Reading a minibinder interface, mutation by mutation

The target is a DUF3261 domain-containing protein from Halomonadaceae.

Target sequence: MSRHRVRPRVWLLALCLSLAGCAGLDEEPRNMRQAVYGMSSQAAEALLASPPWSGMSQDMVVMLAPPTVDATLGISAGRLTETLGRALLALEDGPQVLDWTPSMMADDAPANHWILESRLDGNGVIRLSDRELLPYQWEITLRRPGEEAPSWRATLAGALDASAL

Starting binder sequence: SKEEEKILEELIKEAEKVASELPPMFEKKLKRFLKILEGDPYFIEVKAILESALKNLKIQLKAYREEKGEKQ

Modelled complex:
């Protein structure tokens, strides 16, 4: 039987051409995008509920480092960064949000700068009669530039609904 | 330099335009952010910071239009 025996290179070239112009746009199903925003909102609210800083959150700058994302979840690191940044920026009294880059100072960074790092791990697939669930664990940390140990940590766990209803 | 000042002014103007199309809280956040940037001694860092802030506002605007419009 010819499962996966078709020469996919021809199909992939055609698909790559059509997808190349849409990089970073709507890579995920609408239900998945809503779920990723939901978990990002939970992370943002957890940060504001118990932040690592003593000053006003709206005076802080959170720099988002590229996350590590388990490929089995089908979420690009860039999309996760954008979605978390969107959730953080949507908090009325929340921090300012930037993408972290190596050019940003580590030793002389202003006292109000924080580096957010995260890791999104998957744990298989749970197949139900009407949907598929992708269990996950999302570990998020904040640290001061120049410090190796984080000052703040949160772990969010749940499951993403990979199947549309 | 004058060229560098022009670049920063253009970035700020574009950010203000994007924020004006969002709920009022985003204009407030941008103004506060620009005050945080006052006194930054290095142009390259300020330019990169403004570019990142503008990118994030554009992401917010795209999401806001999709929620408001639901048009397609």

Every structure and effect on binding described here comes from computation, not experiment.

What is the expected affinity change for the binder mutations Phe26Met + Asn56Arg + Ile59Arg + Gln60Trp?

Prediction: A large decrease. Both new arginines, in the binder's third helix, form salt bridges with target Glu82 and Asp99. However, binder Asn56's hydrogen bond to the target's Val97 backbone disappears, as does binder Lys55's bridge to Asp99. The new charge pairs may not repay what they displace.

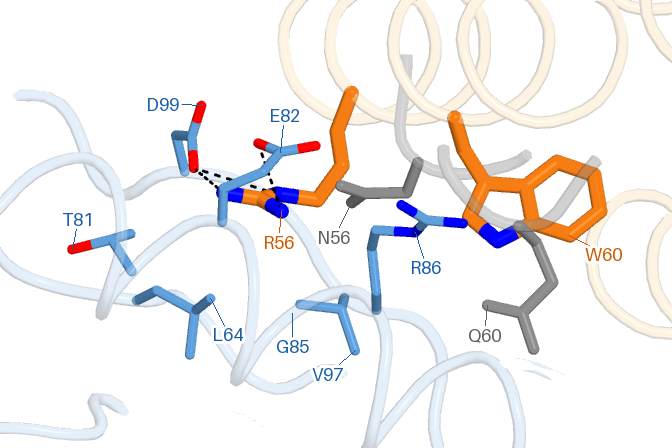
Asn56Arg + Gln60Trp near target Glu82, Arg86, Val97 and Asp99, with old side chains gray, new ones orange and target residues blue. Here and below, any dashes link polar atoms that lie close in one sampled model; a bond that most other predictions lack is treated as absent in the text.

Should you expect Arg32Gly to leave binding intact, or change it?

Prediction: Change it, for the worse. Arg32, in the binder's second helix, rests against target Gln58 and pairs with target Asp59. Glycine has no side chain to do either, and may also loosen the helix.

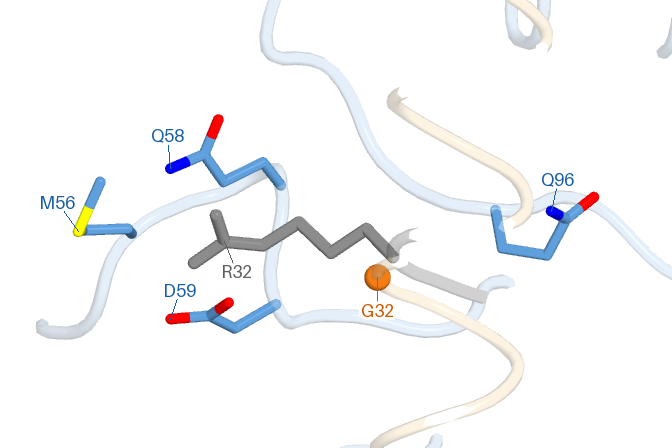
Arg32Gly beside target Gln58 and Asp59.

Is Lys29Glu + Ser52Glu + Ile59Tyr + Gln60Tyr better, worse or a tie?

Prediction: Far worse, with no reliable placement on the target. In the incumbent, Lys29 hydrogen-bonds to the backbone of target Leu91 and Gly94, and Ser52 to that of target Asp99. Glutamate cannot donate such bonds, one possible cause among several.

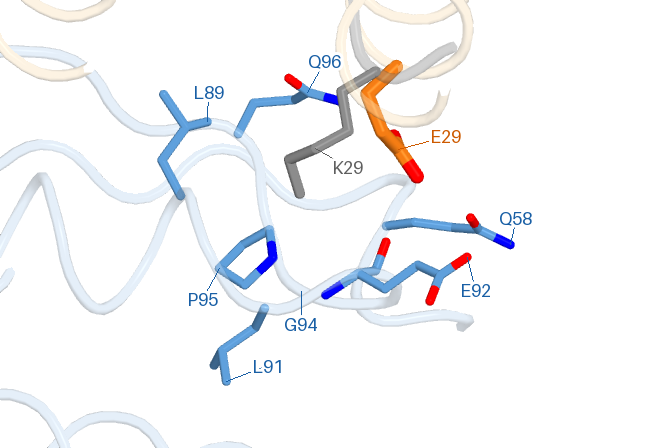
Lys29Glu overlaid on the incumbent's pose, near target Leu91 and Gly94.

Would you keep or drop Met25Arg + Phe26Met + Ile36Tyr + Lys62Arg?

Prediction: Drop it; modelled binding suffers greatly. Binder position 25 keeps target Glu92 but loses Ala90, while Met26 meets target Leu89 without an aromatic ring. Binder Tyr36 adds target Asn112, and position 62 still makes no lasting contact. Poorer hydrophobic packing may be responsible.

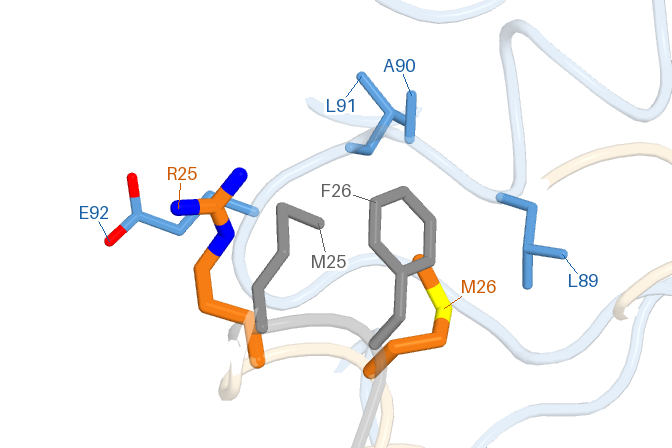
Met25Arg + Phe26Met beside target Leu89, Ala90 and Glu92.

How is affinity expected to change with Met25Trp + Phe33Gln?

Prediction: It falls sharply, and the pose is uncertain. The incumbent's Phe33 lies against target strand residues Gln96 and Leu98. Polar glutamine probably covers them poorly, though the bulky tryptophan could also be at fault.

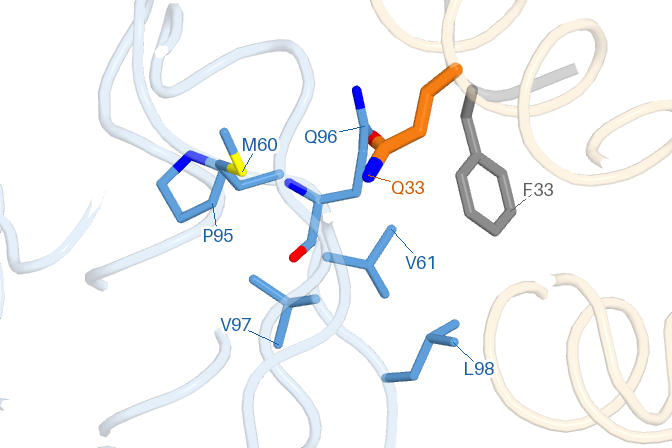
Phe33Gln overlaid on the incumbent's pose, near target Gln96 and Leu98.

Should Phe26Glu + Arg32Thr + Phe33Leu + Ile36Lys leave binding intact, or change it?

Prediction: Change it, much for the worse. No dependable pose emerges. The binder's second helix gives up two aromatic rings and the arginine that pairs with target Asp59, plausibly stripping away much of its grip.

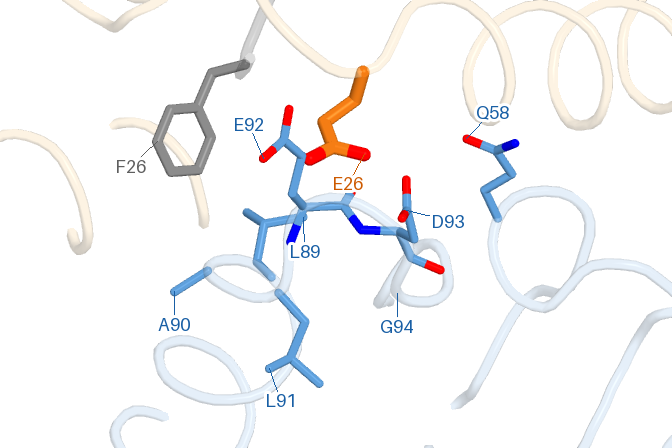
Phe26Glu overlaid on the incumbent's pose, near target Leu89 and Ala90.

Which tag fits Glu45Ala: better, worse or tie?

Prediction: Far worse, with the binder's placement in doubt. Glu45, in the binder's third helix, only grazes target Ser103 and Met105, so its contacts do not explain the loss.

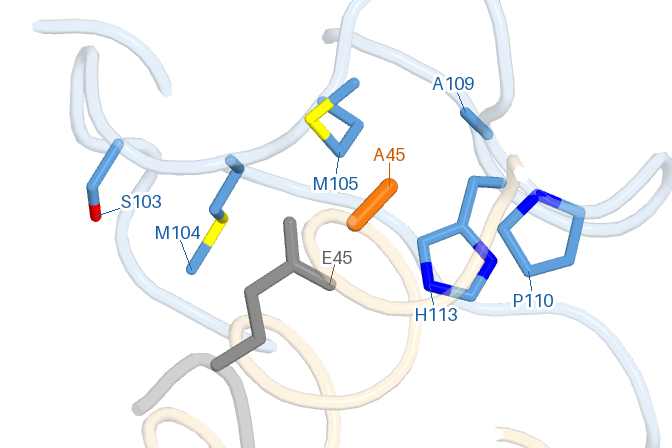
Glu45Ala overlaid on the incumbent's pose, near target Ser103, Met104 and Met105.

Would you keep Phe26Ile or drop it?

Prediction: Drop it; computed binding is much weaker and the pose unreliable. Binder Phe26 sits against target Leu89. Isoleucine is also hydrophobic, but shorter and branched near the backbone, which suggests that reach and shape matter here.

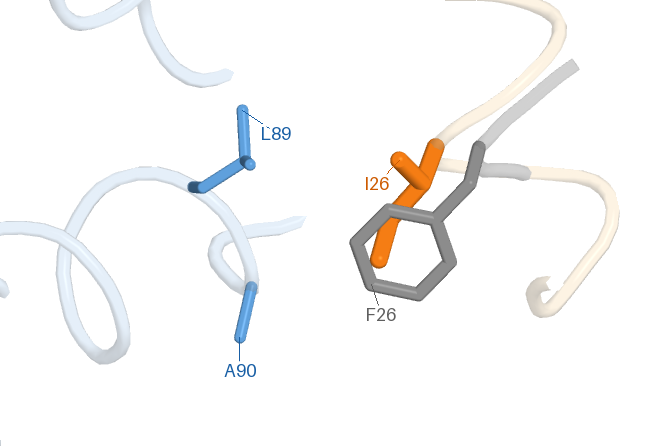
Phe26Ile beside target Leu89 and Ala90.

What affinity change would you expect from Phe26Asp + Lys29Glu + Phe33Tyr + Ala63Ile?

Prediction: A large decrease, without a trustworthy pose. Acids replace both the ring against target Leu89 and the lysine that bonds to the adjoining target loop. They may also repel target Glu92, although no mutation can be singled out.

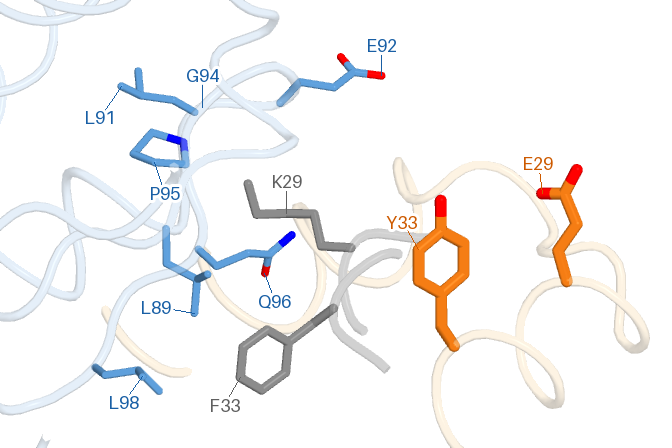
Lys29Glu + Phe33Tyr overlaid on the incumbent's pose, near target Leu91, Gly94, Gln96 and Leu98.

Is Lys29His likely to preserve binding, or change it?

Prediction: Change it, greatly for the worse, leaving the pose unsettled. Histidine is shorter than lysine and mostly uncharged, so it probably cannot reproduce the hydrogen bonds to the backbone of target Leu91 and Gly94. The starting design remains the incumbent.

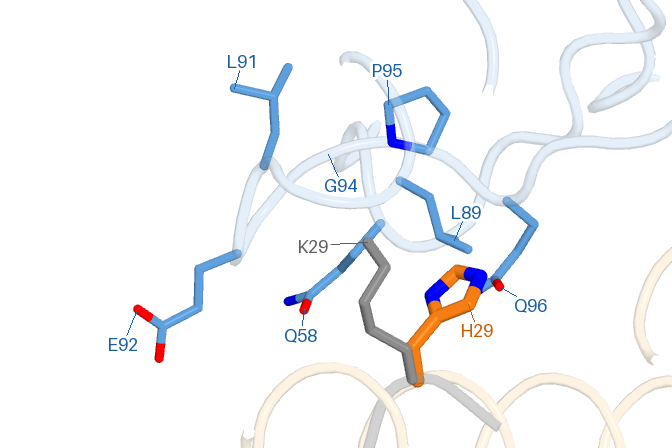
Lys29His overlaid on the incumbent's pose, near target Leu89, Leu91 and Gly94.

Does Phe26Tyr come out better, worse or tied?

Prediction: Better, and it becomes the incumbent. Tyrosine keeps the contact with target Leu89 and also reaches target Ala90. Retaining the ring while extending it by a hydroxyl seems to suit the end of this target helix.

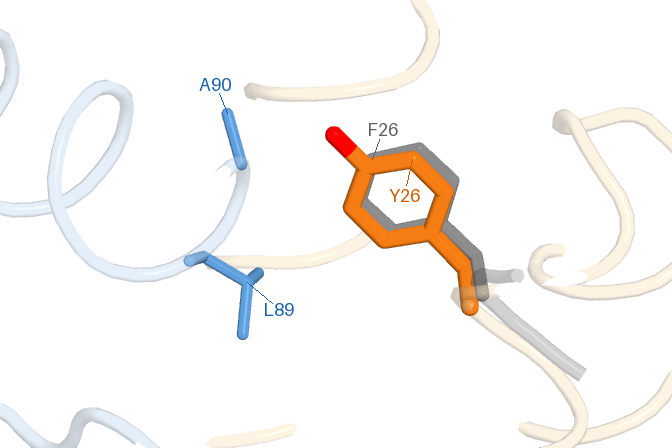
Phe26Tyr beside target Leu89 and Ala90.

Would you keep or drop Phe33Tyr + Lys55Ala?

Prediction: Drop it; expected binding suffers badly. The new tyrosine touches target Val61, Gln96 and Leu98 as phenylalanine does, but alanine forfeits the salt bridge to target Asp99. That loss, the cost of burying a hydroxyl, or both could explain the result.

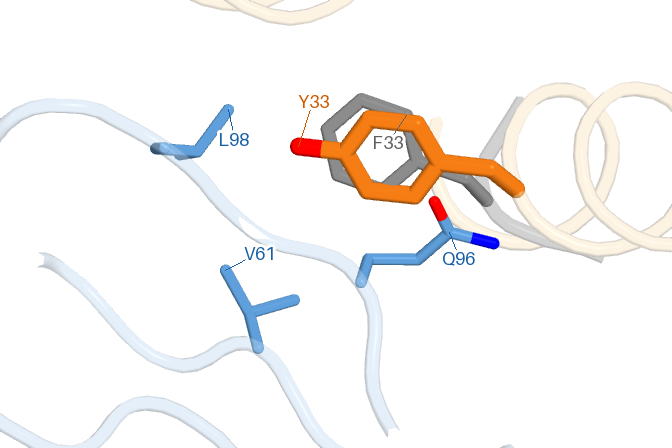
Phe33Tyr among target Val61, Gln96 and Leu98.

What is the expected affinity change for Phe33Val + Ala53Met?

Prediction: A large decrease. Valine retains target Gln96 but loses Val61 and Leu98, while the methionine merely brushes Leu98. The pair apparently fails to fill the space the ring vacates.

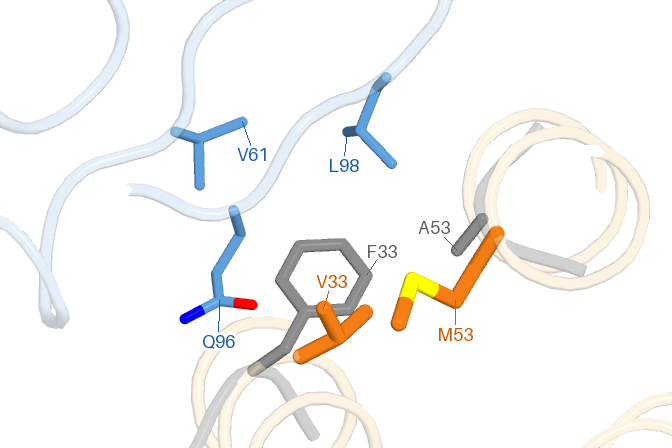
Phe33Val + Ala53Met near target Val61, Gln96 and Leu98.

Should Met25Val + Tyr42Phe + Gln60Val + Ala63Val leave binding intact, or change it?

Prediction: Change it, much for the worse. Binder position 25 loses target Ala90, position 42 loses target Met105, and position 60 loses its hydrogen bond to the target's Arg86 backbone. The binder shifts, and new salt bridges to target Glu92 and Arg30 apparently do not compensate.

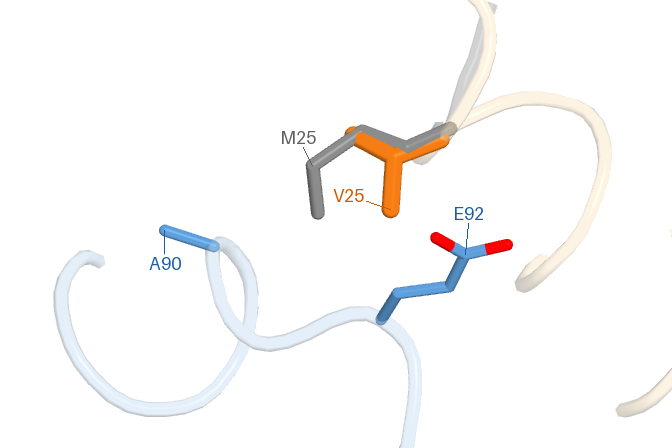
Met25Val near target Ala90 and Glu92, with the old binder overlaid on the new pose.

How would you tag Tyr42Ser + Glu45Ala: better, worse or tie?

Prediction: Far better, making this the incumbent. Both old side chains lean on target Met105. Now binder Ala45 sits against target Met104, Ser42 in the binder's loop skims target Ala106 and Asp107, and binder Ile36 gains target Val61. Smaller residues may permit a closer fit. Yet Glu45Ala alone fares far worse in the starting design, so any benefit from it seems to depend on binder Ser42, Tyr26 or both.

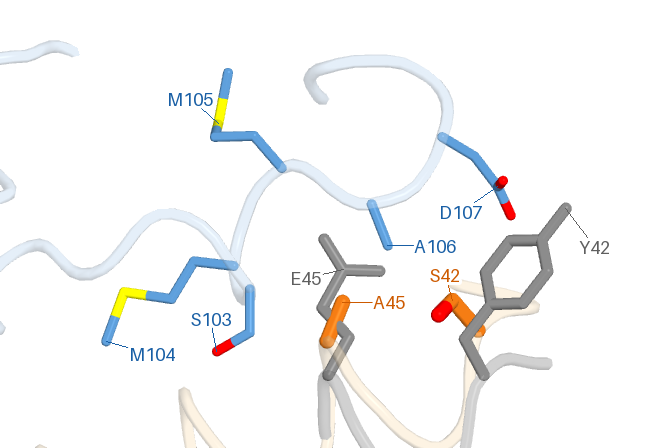
Tyr42Ser + Glu45Ala near target Met104, Met105, Ala106 and Asp107.

Would you keep or drop Ile36Ser + Ala45Asn + Ser52Tyr + Ala53Ile?

Prediction: Drop it; modelled binding weakens severely. Binder position 36 lets go of target Asp59 and Val61, and position 45 of target Met104. The tyrosine reaches Met104 but sacrifices the hydrogen bond to the target's Asp99 backbone. Added bulk seems a poor substitute for these contacts.

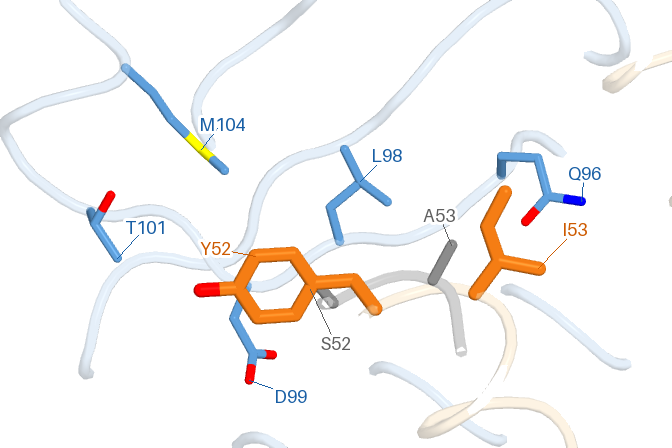
Ser52Tyr + Ala53Ile near target Gln96, Leu98, Asp99 and Met104.

What affinity change is expected for Asp40Ile + Ile44Glu + Ala48Leu + Ile49Met?

Prediction: An increase, and all four are carried forward. In the binder's loop, Ile40 settles against target Pro110. In its third helix, Leu48 engages target Ser103 and Met104, which alanine scarcely reaches, Met49 preserves contact with target Leu98 and Met104, and Glu44 has no stable target partner. Fuller hydrophobic coverage is a plausible reason, but the credit belongs to the set.

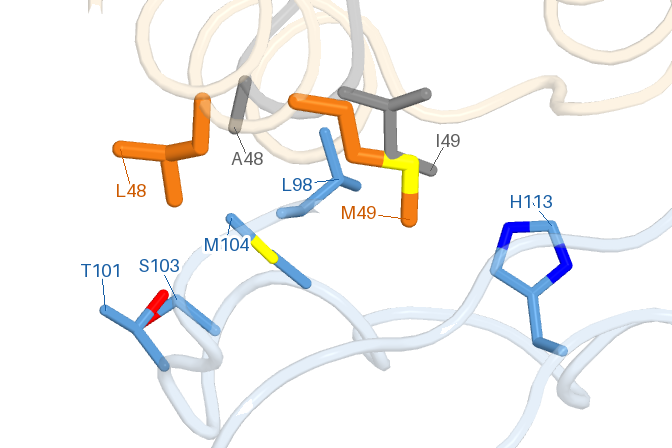
Ala48Leu + Ile49Met near target Leu98, Ser103 and Met104.

The best design overall carries Phe26Tyr + Asp40Ile + Tyr42Ser + Ile44Glu + Glu45Ala + Ala48Leu + Ile49Met. It is predicted to bind far better than the start, with a confidently modelled interface.

Final binder sequence: SKEEEKILEELIKEAEKVASELPPMYEKKLKRFLKILEGIPSFEAVKLMLESALKNLKIQLKAYREEKGEKQ

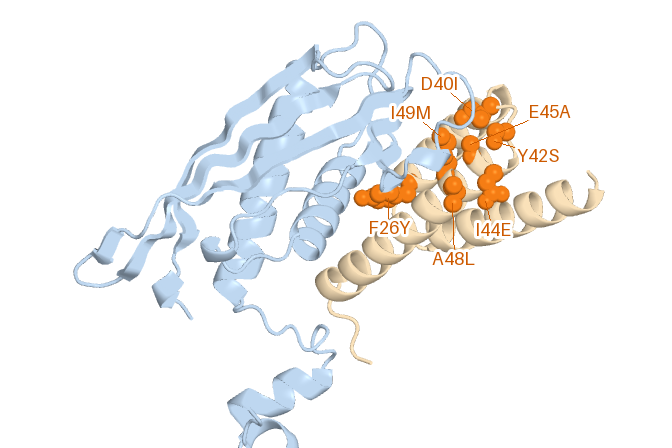
The final complex, with the target pale blue, the binder pale orange and side chains that differ from the start as orange spheres.

On the binder's second helix, the predictions favor an aromatic ring at position 26, preferably tyrosine, against target Leu89. They favor lysine at 29 for hydrogen bonds to the target backbone, and arginine at 32 to pair with target Asp59. Single mutations support each choice. Combined trials also point to keeping binder Phe33 over target Val61, Gln96 and Leu98, along with the binder's hydrophobic Met25 and Ile36.

In the binder's loop and third helix, they favor small residues at 42 and 45 together, and hydrophobic ones at 40, 48 and 49 to cover target Pro110, Met104 and Leu98. The best design also retains binder Ser52, Asn56 and Gln60 for hydrogen bonds to the target backbone, Lys55 for a salt bridge to target Asp99, and Ile59 and Ala63 against target Arg86.

The predictions discourage removing the binder's rings at 26 and 33, placing acids at 26 or 29, and trading backbone hydrogen bonds for bulk or extra salt bridges. They also suggest judging a mutation in context, since Glu45Ala loses alone yet belongs to the best design.